Interviewer: A glutamate in a loop of the target, UPF0297 protein YrzL, lies between the antibody's heavy and light chains.

The target sequence is: MSSFDKTMKFNFSDDSAETNVNEVLITVYDALQEKGYNPINQIVGYLLSGDPAYIPRHRDARNLIRKLERDELIEELVKSYLEQHKEA

The starting Fv is: VH: QVQLVQSGAEVKKPGASVKVSCKASGYNFLSSKAHWVRQAPGQGLEWMGRILLLINIPKYAPRLQDRVTMTRDTSTSTVYMELSSLRSEDTAVYYCARPLSIGGRPMYVWGQGTTVTVSS VL: DVVMTQSPLSLPVTLGQPASISCKSSQSVLEINGKPYLNWFQQRPGQSPRRLIYKGSIRDSGVPDRFSGSGSGTDFTLKISRVEAEDVGVYYCMQKVGAALTFGQGTRLEIK

Predicted complex (target, then binder):
């Protein structure tokens, strides 16, 4: 499948309403793309460094991602990846 | 059937430590975090910290970080909170609480509470 | 630090009458797809807290429809359309900020 024809969606509704890591990441992804960045490079750069400058202020993305703890972001990414792929 | 069952009431002297347990059942133990929240008599809810159970990473409230430790035992599906150097103002009911999702439906589950009394 | 301020702190209400509880956040609450990530909890005397409302306005499972939540940005309201005896307790708004659960100071609802 072409990456342009099928977009993976994170589950948006189910983290008990404390926050929604998936929806924050999708918003940040879209903001990065609209500003011409490679979104994966910038998100990984933020996760490794903690430097919010990786994330633009466009669409309030910097403030959105700063509302999450990085350990929670990483945990959710690992959990979501494994849940998507463990039933192959 | 999702439950959080906490250990029984404790009476402690100042300077001691207390370790409260919270046994989880009816849901995948590692799939969500656990919070600890306390409530002094007649007071509101105070967040103490949380532990990410999958990756075993705690974070603590800054006011308590020098005295609180949160751990897990995966073999017994139990979360622990230990508070050291107890003071009279640590007298409170201690709750564990877990945000969960079952079939996309959010749930928020609390333990029954553990009363800790610190008195000389 | 984010501060959640509830008013009133004490709310005596006549049975069968409406009640309204305000919660104000010192900073805007996370909002995604028009839904603010603001929760309301109820704590009946001698019991653990129970979630009533999530995402500003969605009732949790088993919560009677006399409870409703509204608001956006920094200003939120919990309403009880007709107070019943079982509604006695303390009500808390809450949001997650970073790793922390940030609670309002609570509103004690009592029957006159």
């Amino acid at each position: 499948m072409s990456s342009f024809d099928k977009t993976m969606k994170f589950n948006f509704s189910d983290d008990s309403a404390e926050t929604n890591v998936n929806e924050v990441l999708i918003t940040v992804y879209d903001a990065l793309q609209e500003k011409g960045y490679n979104p994966i490079n910038q998100i990984v750069g933020y996760l490794l460094s903690g430097d919010p400058a990786y994330i633009p202020r466009h669409r309030d993305a910097r403030n959105l991602i700063r509302k999450l703890e990085r350990d929670e972001l990483i945990e959710e990414l690992v959990k979501s990846y494994l849940e998507q792929h463990k039933e192959a | 059937q999702v439950q959080l069952v906490q250990s029984g009431a404790e009476v402690k002297k100042p300077g001691a430590s207390v370790k409260v347990s919270c046994k989880a059942s009816g849901y995948n133990f590692l799939s969500s975090k656990a919070h600890w929240v306390r409530q002094a008599p007649g007071q509101g809810l105070e967040w103490m910290g949380r532990i990410l159970l999958l990756i075993n990473i705690p974070k603590y409230a800054p006011r308590l970080q020098d005295r609180v430790t949160m751990t897990r035992d995966t073999s017994t599906s139990t979360v622990y909170m230990e508070l050291s150097s107890l003071r009279s103002e640590d007298t409170a009911v201690y709750y564990c609480a877990r945000p969960l999702s079952i079939g996309g439906r959010p749930m928020y589950v609390w333990g029954q509470g553990t009363t800790v009394t610190v008195s000389s | 630090d984010v501060v959640m301020t509830q008013s009133p702190l004490s709310l005596p209400v006549t049975l069968g009458q409406p009640a309204s509880i305000s919660c104000k956040s010192s900073q805007s609450v996370l909002e995604i797809n028009g839904k603010p990530y603001l929760n309301w909890f109820q704590q009946r005397p001698g019991q653990s807290p129970r979630r009533l409302i999530y995402k500003g306005s969605i009732r949790d499972s088993g919560v009677p429809d006399r409870f409703s939540g509204s608001g956006s940005g920094t200003d939120f309201t919990l309403k009880i359309s007709r107070v019943e005896a079982e509604d006695v307790g303390v009500y808390y708004c809450m949001q997650k900020v970073g790793a922390a659960l940030t609670f309002g100071q609570g509103t004690r609802l009592e029957i006159k």

What surrounds that glutamate?

Designer: Every structure and outcome here is predicted, and none is measured. Numbering runs sequentially along each chain. The glutamate, target E18, forms a salt bridge with heavy-chain K33 and hydrogen bonds with heavy-chain H35 and Y108. CDR-H2 covers an acidic target helix bearing D71, E72 and E75, while CDR-L1 reaches target A17 through N20 and K67.

Interviewer: What comes of the first round, heavy-chain N28→G / heavy-chain S101→Y / light-chain Y37→D?

Designer: It comes out far behind in the prediction. Light-chain Y37 lies against target A17 through N20, whereas the heavy-chain positions hardly engage. The variant has no reliable placement; losing the ring is a plausible cause, though this round cannot isolate it.

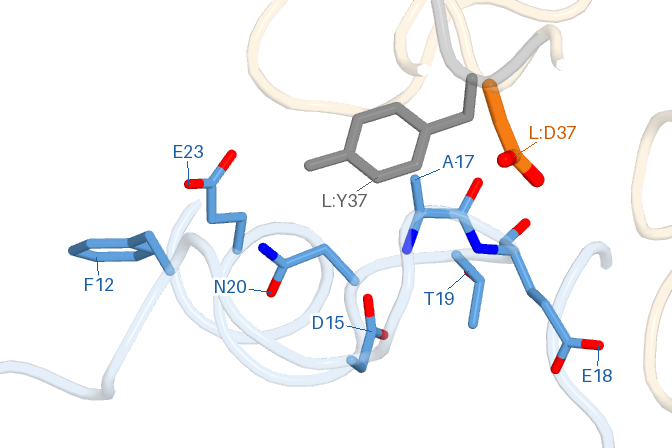
Light-chain Y37→D is overlaid on the earlier pose near target A17 through N20, with the old side chain gray, the new orange and target residues blue. Only one of the repeated predictions is pictured each time, with dashes for its possible hydrogen bonds; the text follows the consensus of the predictions, so the two can differ.

Interviewer: And heavy-chain L52→Y / light-chain G98→N / light-chain L101→R?

Designer: The modelled interaction gets much weaker. Heavy-chain L52 rests against target D71, E72 and E75, while both CDR-L3 positions only graze the target. Larger side chains may crowd the interface, but the new geometry is too uncertain to tell.

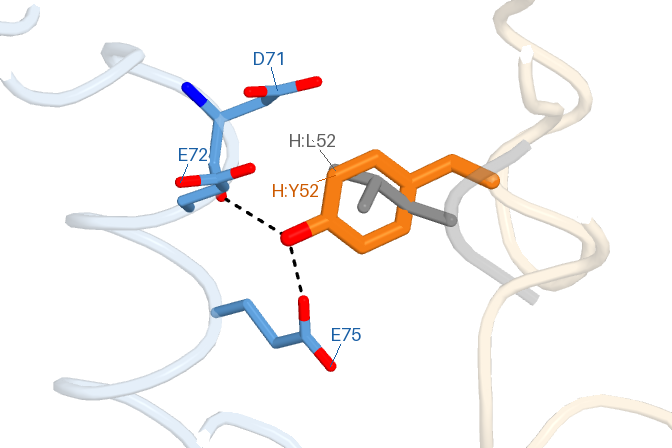
Heavy-chain L52→Y is shown with target D71, E72 and E75.

Interviewer: What about heavy-chain H35→R / L52→R / G104→H?

Designer: This is expected to be a far weaker binder. It replaces the histidine bonded to target E18 and the leucine on the helix; the glycine has no lasting contact. No dependable pose emerges, suggesting that positive charge alone does not suit this acidic surface.

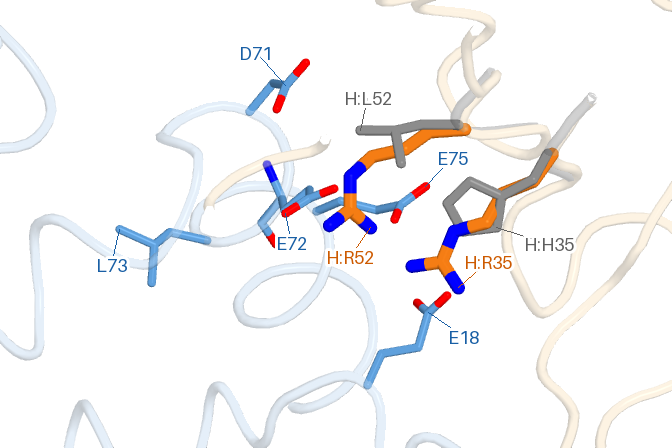
Heavy-chain H35→R / L52→R is overlaid on the earlier pose near target E18, D71, E72 and E75.

Interviewer: How does light-chain G98→K fare?

Designer: It comes out ahead in the prediction and becomes the running best. The CDR-L3 glycine only skims target K67, E69 and E72. Lysine hydrogen-bonds to the backbone of target R66, and its own backbone pairs with that of K67, which probably secures the loop in this pose.

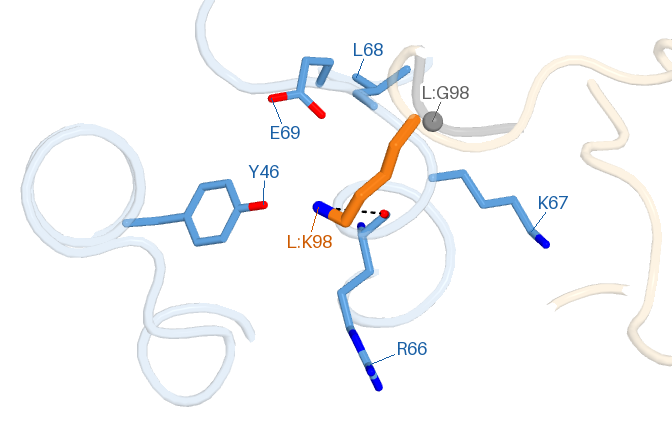
Light-chain G98→K is shown beside target R66 through E69.

Interviewer: With that lysine carried forward, what does light-chain I32→L do?

Designer: It greatly weakens the modelled interaction. This CDR-L1 isoleucine nestles against target N20, E23 and V24, and the leucine variant cannot be placed reliably. The side chains are isomers, so branching may matter here.

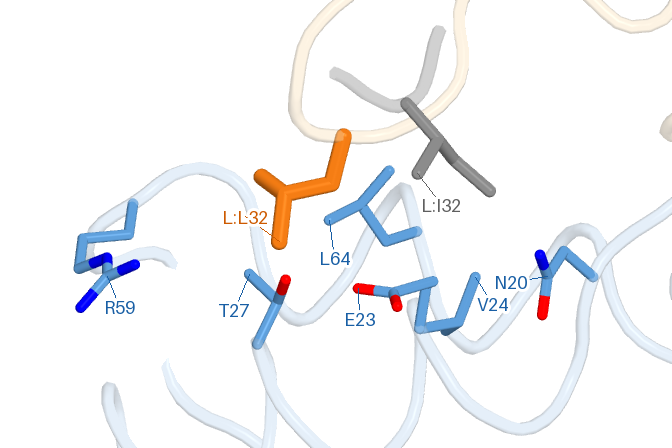
Light-chain I32→L is overlaid on the earlier pose near target N20, E23 and V24.

Interviewer: And light-chain Y37→D alone?

Designer: It falls far behind the running best in the prediction. The ring covering target A17 through N20 is gone, and no trustworthy pose remains. Aspartate offers less surface and may also be repelled by target E18.

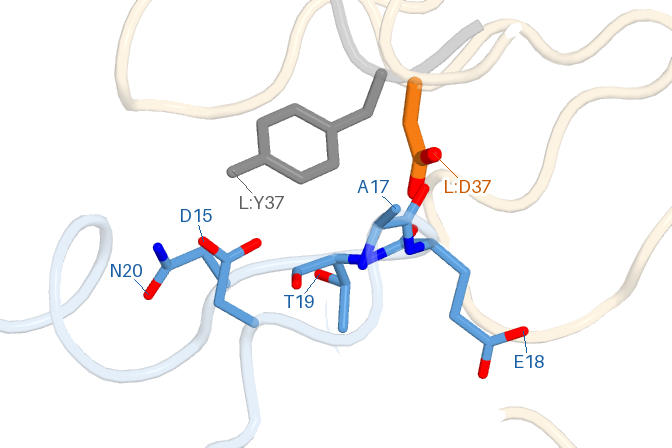
Light-chain Y37→D is overlaid on the earlier pose beside target A17 through N20.

Interviewer: What happens with light-chain V29→L?

Designer: Predicted binding is about unchanged, so the running best stays. Either side chain only brushes target K67. Elsewhere, light-chain Y37 and K55 gain polar contacts with target E23, while light-chain L30 and I32 lose contact with T19 and N20, respectively. These changes may cancel.

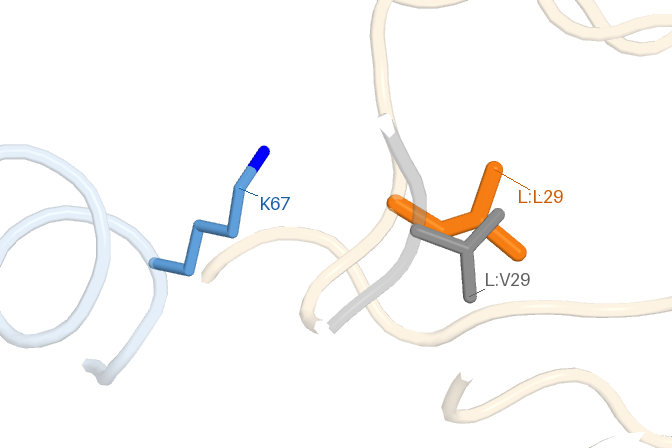
Light-chain V29→L is shown with target K67.

Interviewer: How about heavy-chain H35→N / L52→K / L100→I?

Designer: A much weaker binder is expected. Partners of target E18 and the acidic helix are again replaced together, along with a leucine that scarcely reaches target S16. The variant's placement is unresolved, and no single mutation can be blamed.

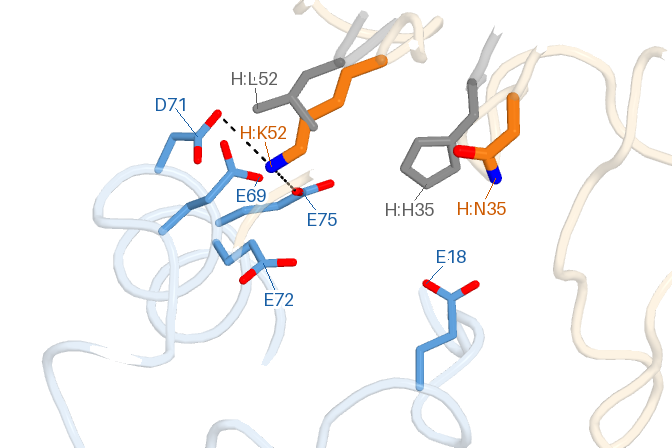
Heavy-chain H35→N / L52→K is shown with target E18, D71, E72 and E75.

Interviewer: What does heavy-chain P106→Q do?

Designer: The modelled interaction gets weaker. This CDR-H3 proline sits against target S16 and A17; glutamine instead hydrogen-bonds to the backbone of D15 and S16. Light-chain R51 and K55 gain contacts nearby, but light-chain N39 loses its bond to target A17, and light-chain K98 its backbone pairing with K67. Proline's rigidity may support the surrounding fit.

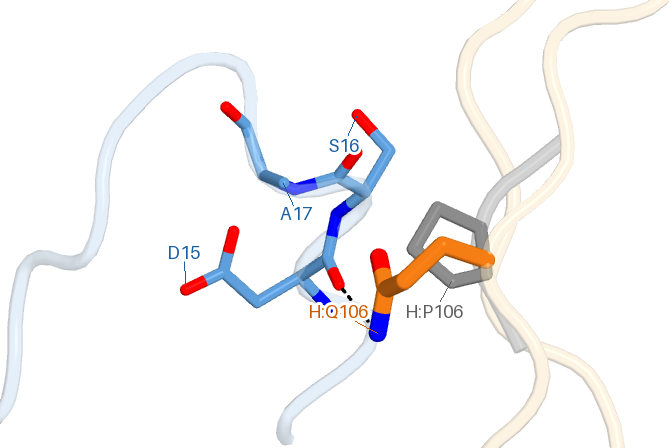
Heavy-chain P106→Q is shown with target D15, S16 and A17.

Interviewer: And heavy-chain K33→N / heavy-chain P99→Y / light-chain L30→T?

Designer: The prediction puts it far behind. Originally the lysine bridges target E18 and E72, the proline touches E18, and the leucine meets T19 and K67. Lost charge or added bulk could be responsible, but there is no credible new pose to inspect.

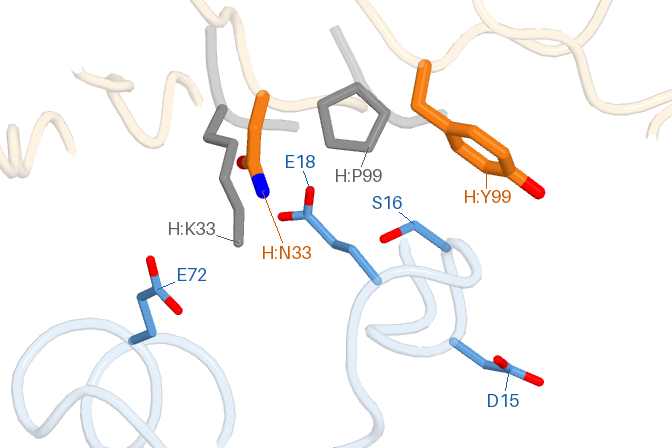
Heavy-chain K33→N / P99→Y is overlaid on the earlier pose near target E18 and E72.

Interviewer: What comes of light-chain Y37→K?

Designer: Modelled binding is far weaker. Tyrosine's broad contact with target A17 through N20 gives way to an uncertain placement. Since both charges fare poorly here, the missing ring is the likelier explanation.

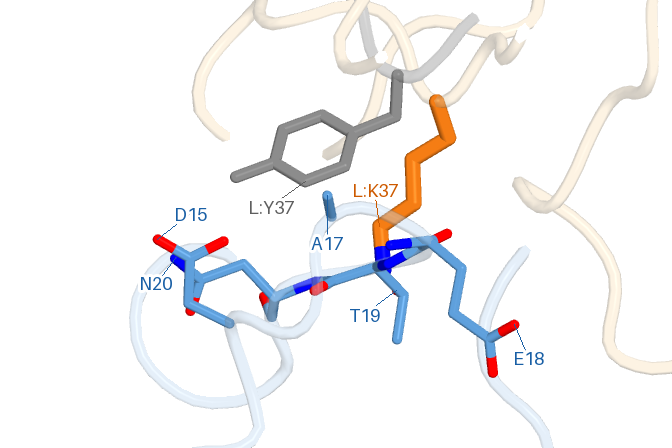
Light-chain Y37→K is overlaid on the earlier pose near target A17 through N20.

Interviewer: And heavy-chain H35→K / heavy-chain S101→L / light-chain Y37→K?

Designer: It also lands far behind in the prediction. The tyrosine and the histidine bonded to target E18 both go, along with a peripheral serine, and no convincing pose results. Light-chain Y37→K is damaging alone, so the other mutations' effects remain unknown.

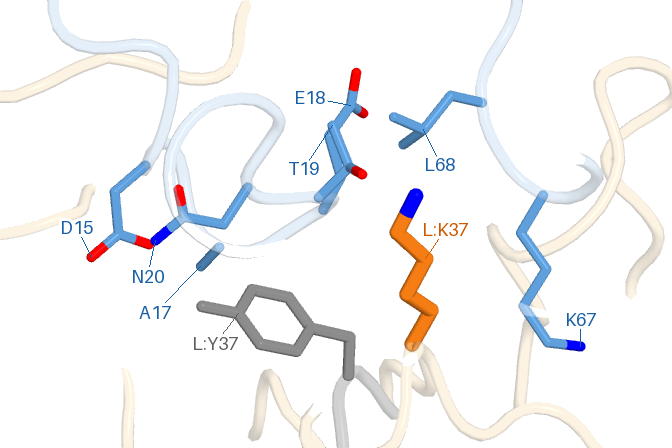
Light-chain Y37→K is overlaid on the earlier pose with target A17 through N20, K67 and L68.

Interviewer: How does heavy-chain Y27→H / light-chain K96→T / light-chain K98→L fare?

Designer: It is expected to be a weaker binder. Light-chain T96 touches target E18 and T19 but lacks lysine's salt bridge to E72. Light-chain L98 keeps the backbone pairing with target K67 but loses the bond to R66. Heavy-chain position 27 hardly participates either way. The lost polar contacts may explain the decline.

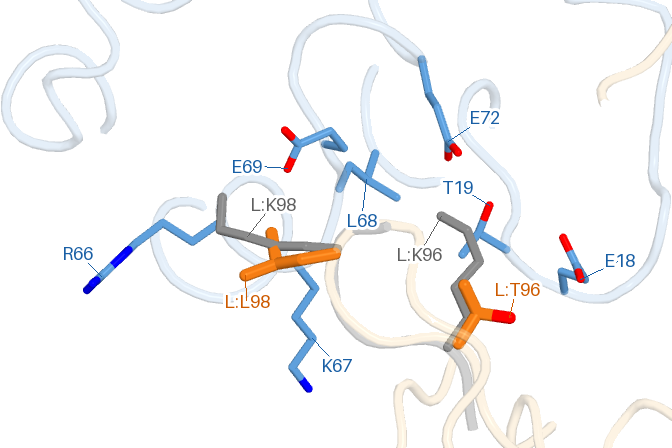
Light-chain K96→T / K98→L is shown with target E18, T19, R66, K67 and E72.

Interviewer: What about heavy-chain K33→Y?

Designer: The modelled interaction becomes far weaker. Tyrosine cannot reproduce this CDR-H1 lysine's salt bridges to target E18 and E72, and the complex is left poorly defined. This single mutation suggests that a positive charge belongs between those glutamates, although bulk could also hurt.

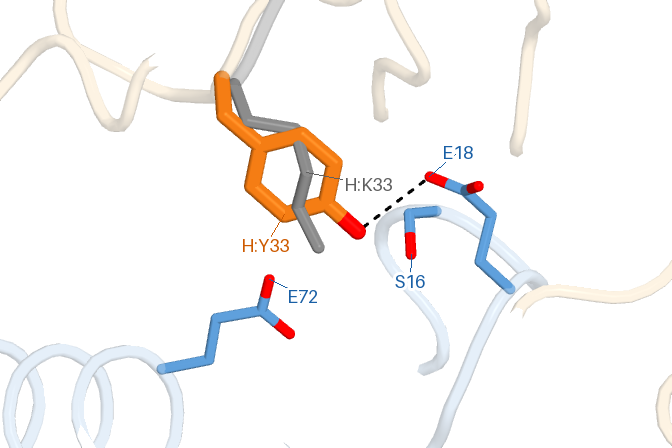
Heavy-chain K33→Y is shown with target S16, E18 and E72.

Interviewer: And heavy-chain L100→E / light-chain S28→T / light-chain K98→R?

Designer: It comes out roughly level in the prediction and is not kept. Heavy-chain position 100 still only grazes target S16, and threonine preserves serine's backbone bond to target K67. Arginine trades the bond to target R66 for a salt bridge with E69, while light-chain N39 loses its bond to A17. The extra salt bridge brings no evident net gain.

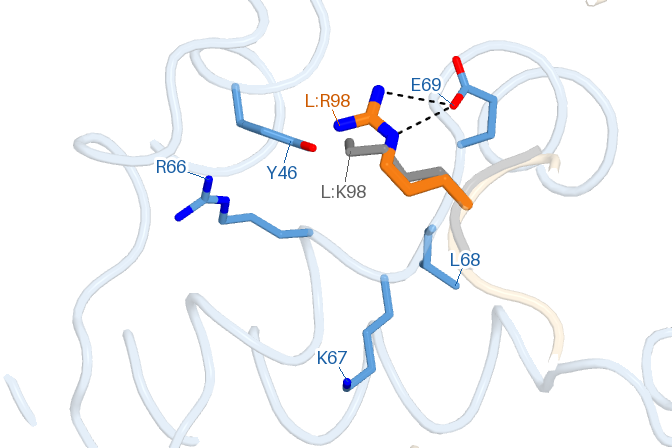
Light-chain K98→R is shown beside target R66 through E69.

Interviewer: What happens with light-chain L30→A / V97→I / K98→G?

Designer: The modelled interaction gets much stronger, making this the running best. The pose shifts. Light-chain A30 meets target N63, L64 and K67, where leucine met T19 and K67. The restored glycine pairs backbones with target R66 and K67, while light-chain I97, like valine, makes only marginal contact.

Light-chain I32 now reaches target L64, and light-chain Y37 gains V24 and a hydrogen bond to E23, although CDR-H2 loses some packing against the acidic helix. Smaller side chains may let the light chain settle closer, but the credit belongs to the combination.

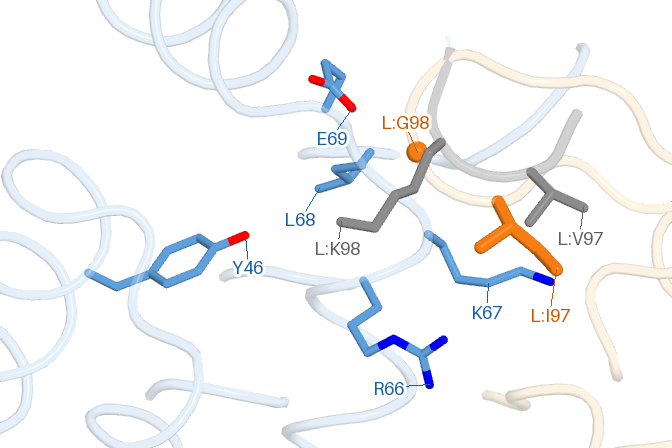
Light-chain V97→I / K98→G is shown beside target R66 through E69.

Interviewer: From there, what about heavy-chain S101→Y / light-chain A30→F / light-chain Y37→P?

Designer: It drops far behind in the prediction. The pose moves again, and proline gives up tyrosine's contacts with target T19, E23, V24 and L64. Phenylalanine loses target N63, and heavy-chain position 101 switches from target D14 to S16. Light-chain Q95 and K96 lose their bonds to target K67, and new heavy-chain contacts with E75 and K79 apparently cannot compensate.

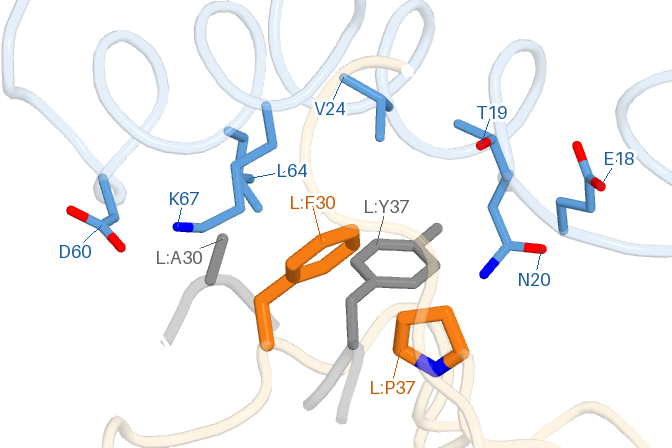
Light-chain A30→F / Y37→P is shown with target E18, N20, V24, L64 and K67.

Interviewer: Which design is best overall?

Designer: The one differing from the start by light-chain L30→A / V97→I, with position 98 back to glycine. It is expected to be a far stronger binder than the start, though its interface is predicted with only moderate confidence.

Its sequence is: VH: QVQLVQSGAEVKKPGASVKVSCKASGYNFLSSKAHWVRQAPGQGLEWMGRILLLINIPKYAPRLQDRVTMTRDTSTSTVYMELSSLRSEDTAVYYCARPLSIGGRPMYVWGQGTTVTVSS VL: DVVMTQSPLSLPVTLGQPASISCKSSQSVAEINGKPYLNWFQQRPGQSPRRLIYKGSIRDSGVPDRFSGSGSGTDFTLKISRVEAEDVGVYYCMQKIGAALTFGQGTRLEIK

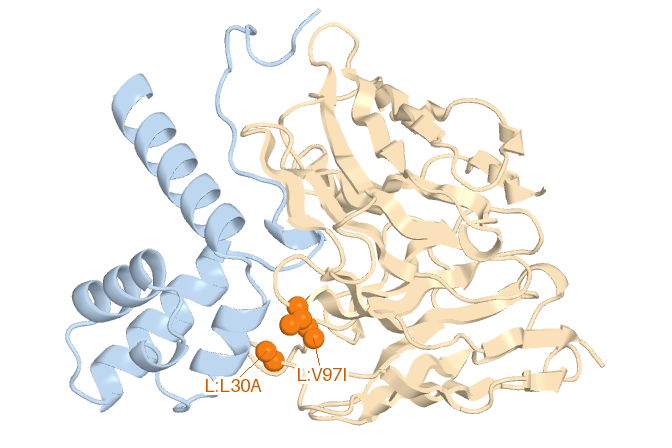
The whole final complex shows the target in pale blue and the binder in pale orange, with side chains that differ from the start as orange spheres.

Interviewer: So what does this target want from a binder?

Designer: The predictions favor lysine at heavy-chain 33, between target E18 and E72, tyrosine at light-chain 37, isoleucine at light-chain 32 and proline at heavy-chain 106. Single mutations support each of these.

Contacts and combined mutations suggest keeping heavy-chain H35 as a hydrogen-bond partner for target E18, heavy-chain L52 as a nonpolar contact on the helix, and positive charges at heavy-chain R50 and light-chain K96 near target E72. Small residues at light-chain 30 and 98, together with I97, are favored along target N63 through K67, where backbone bonds feature prominently.

The predictions disfavor swapping the light-chain tyrosine for either charge or removing the bridging heavy-chain lysine. Adding basic residues simply because the site is acidic is no dependable route to stronger modelled binding.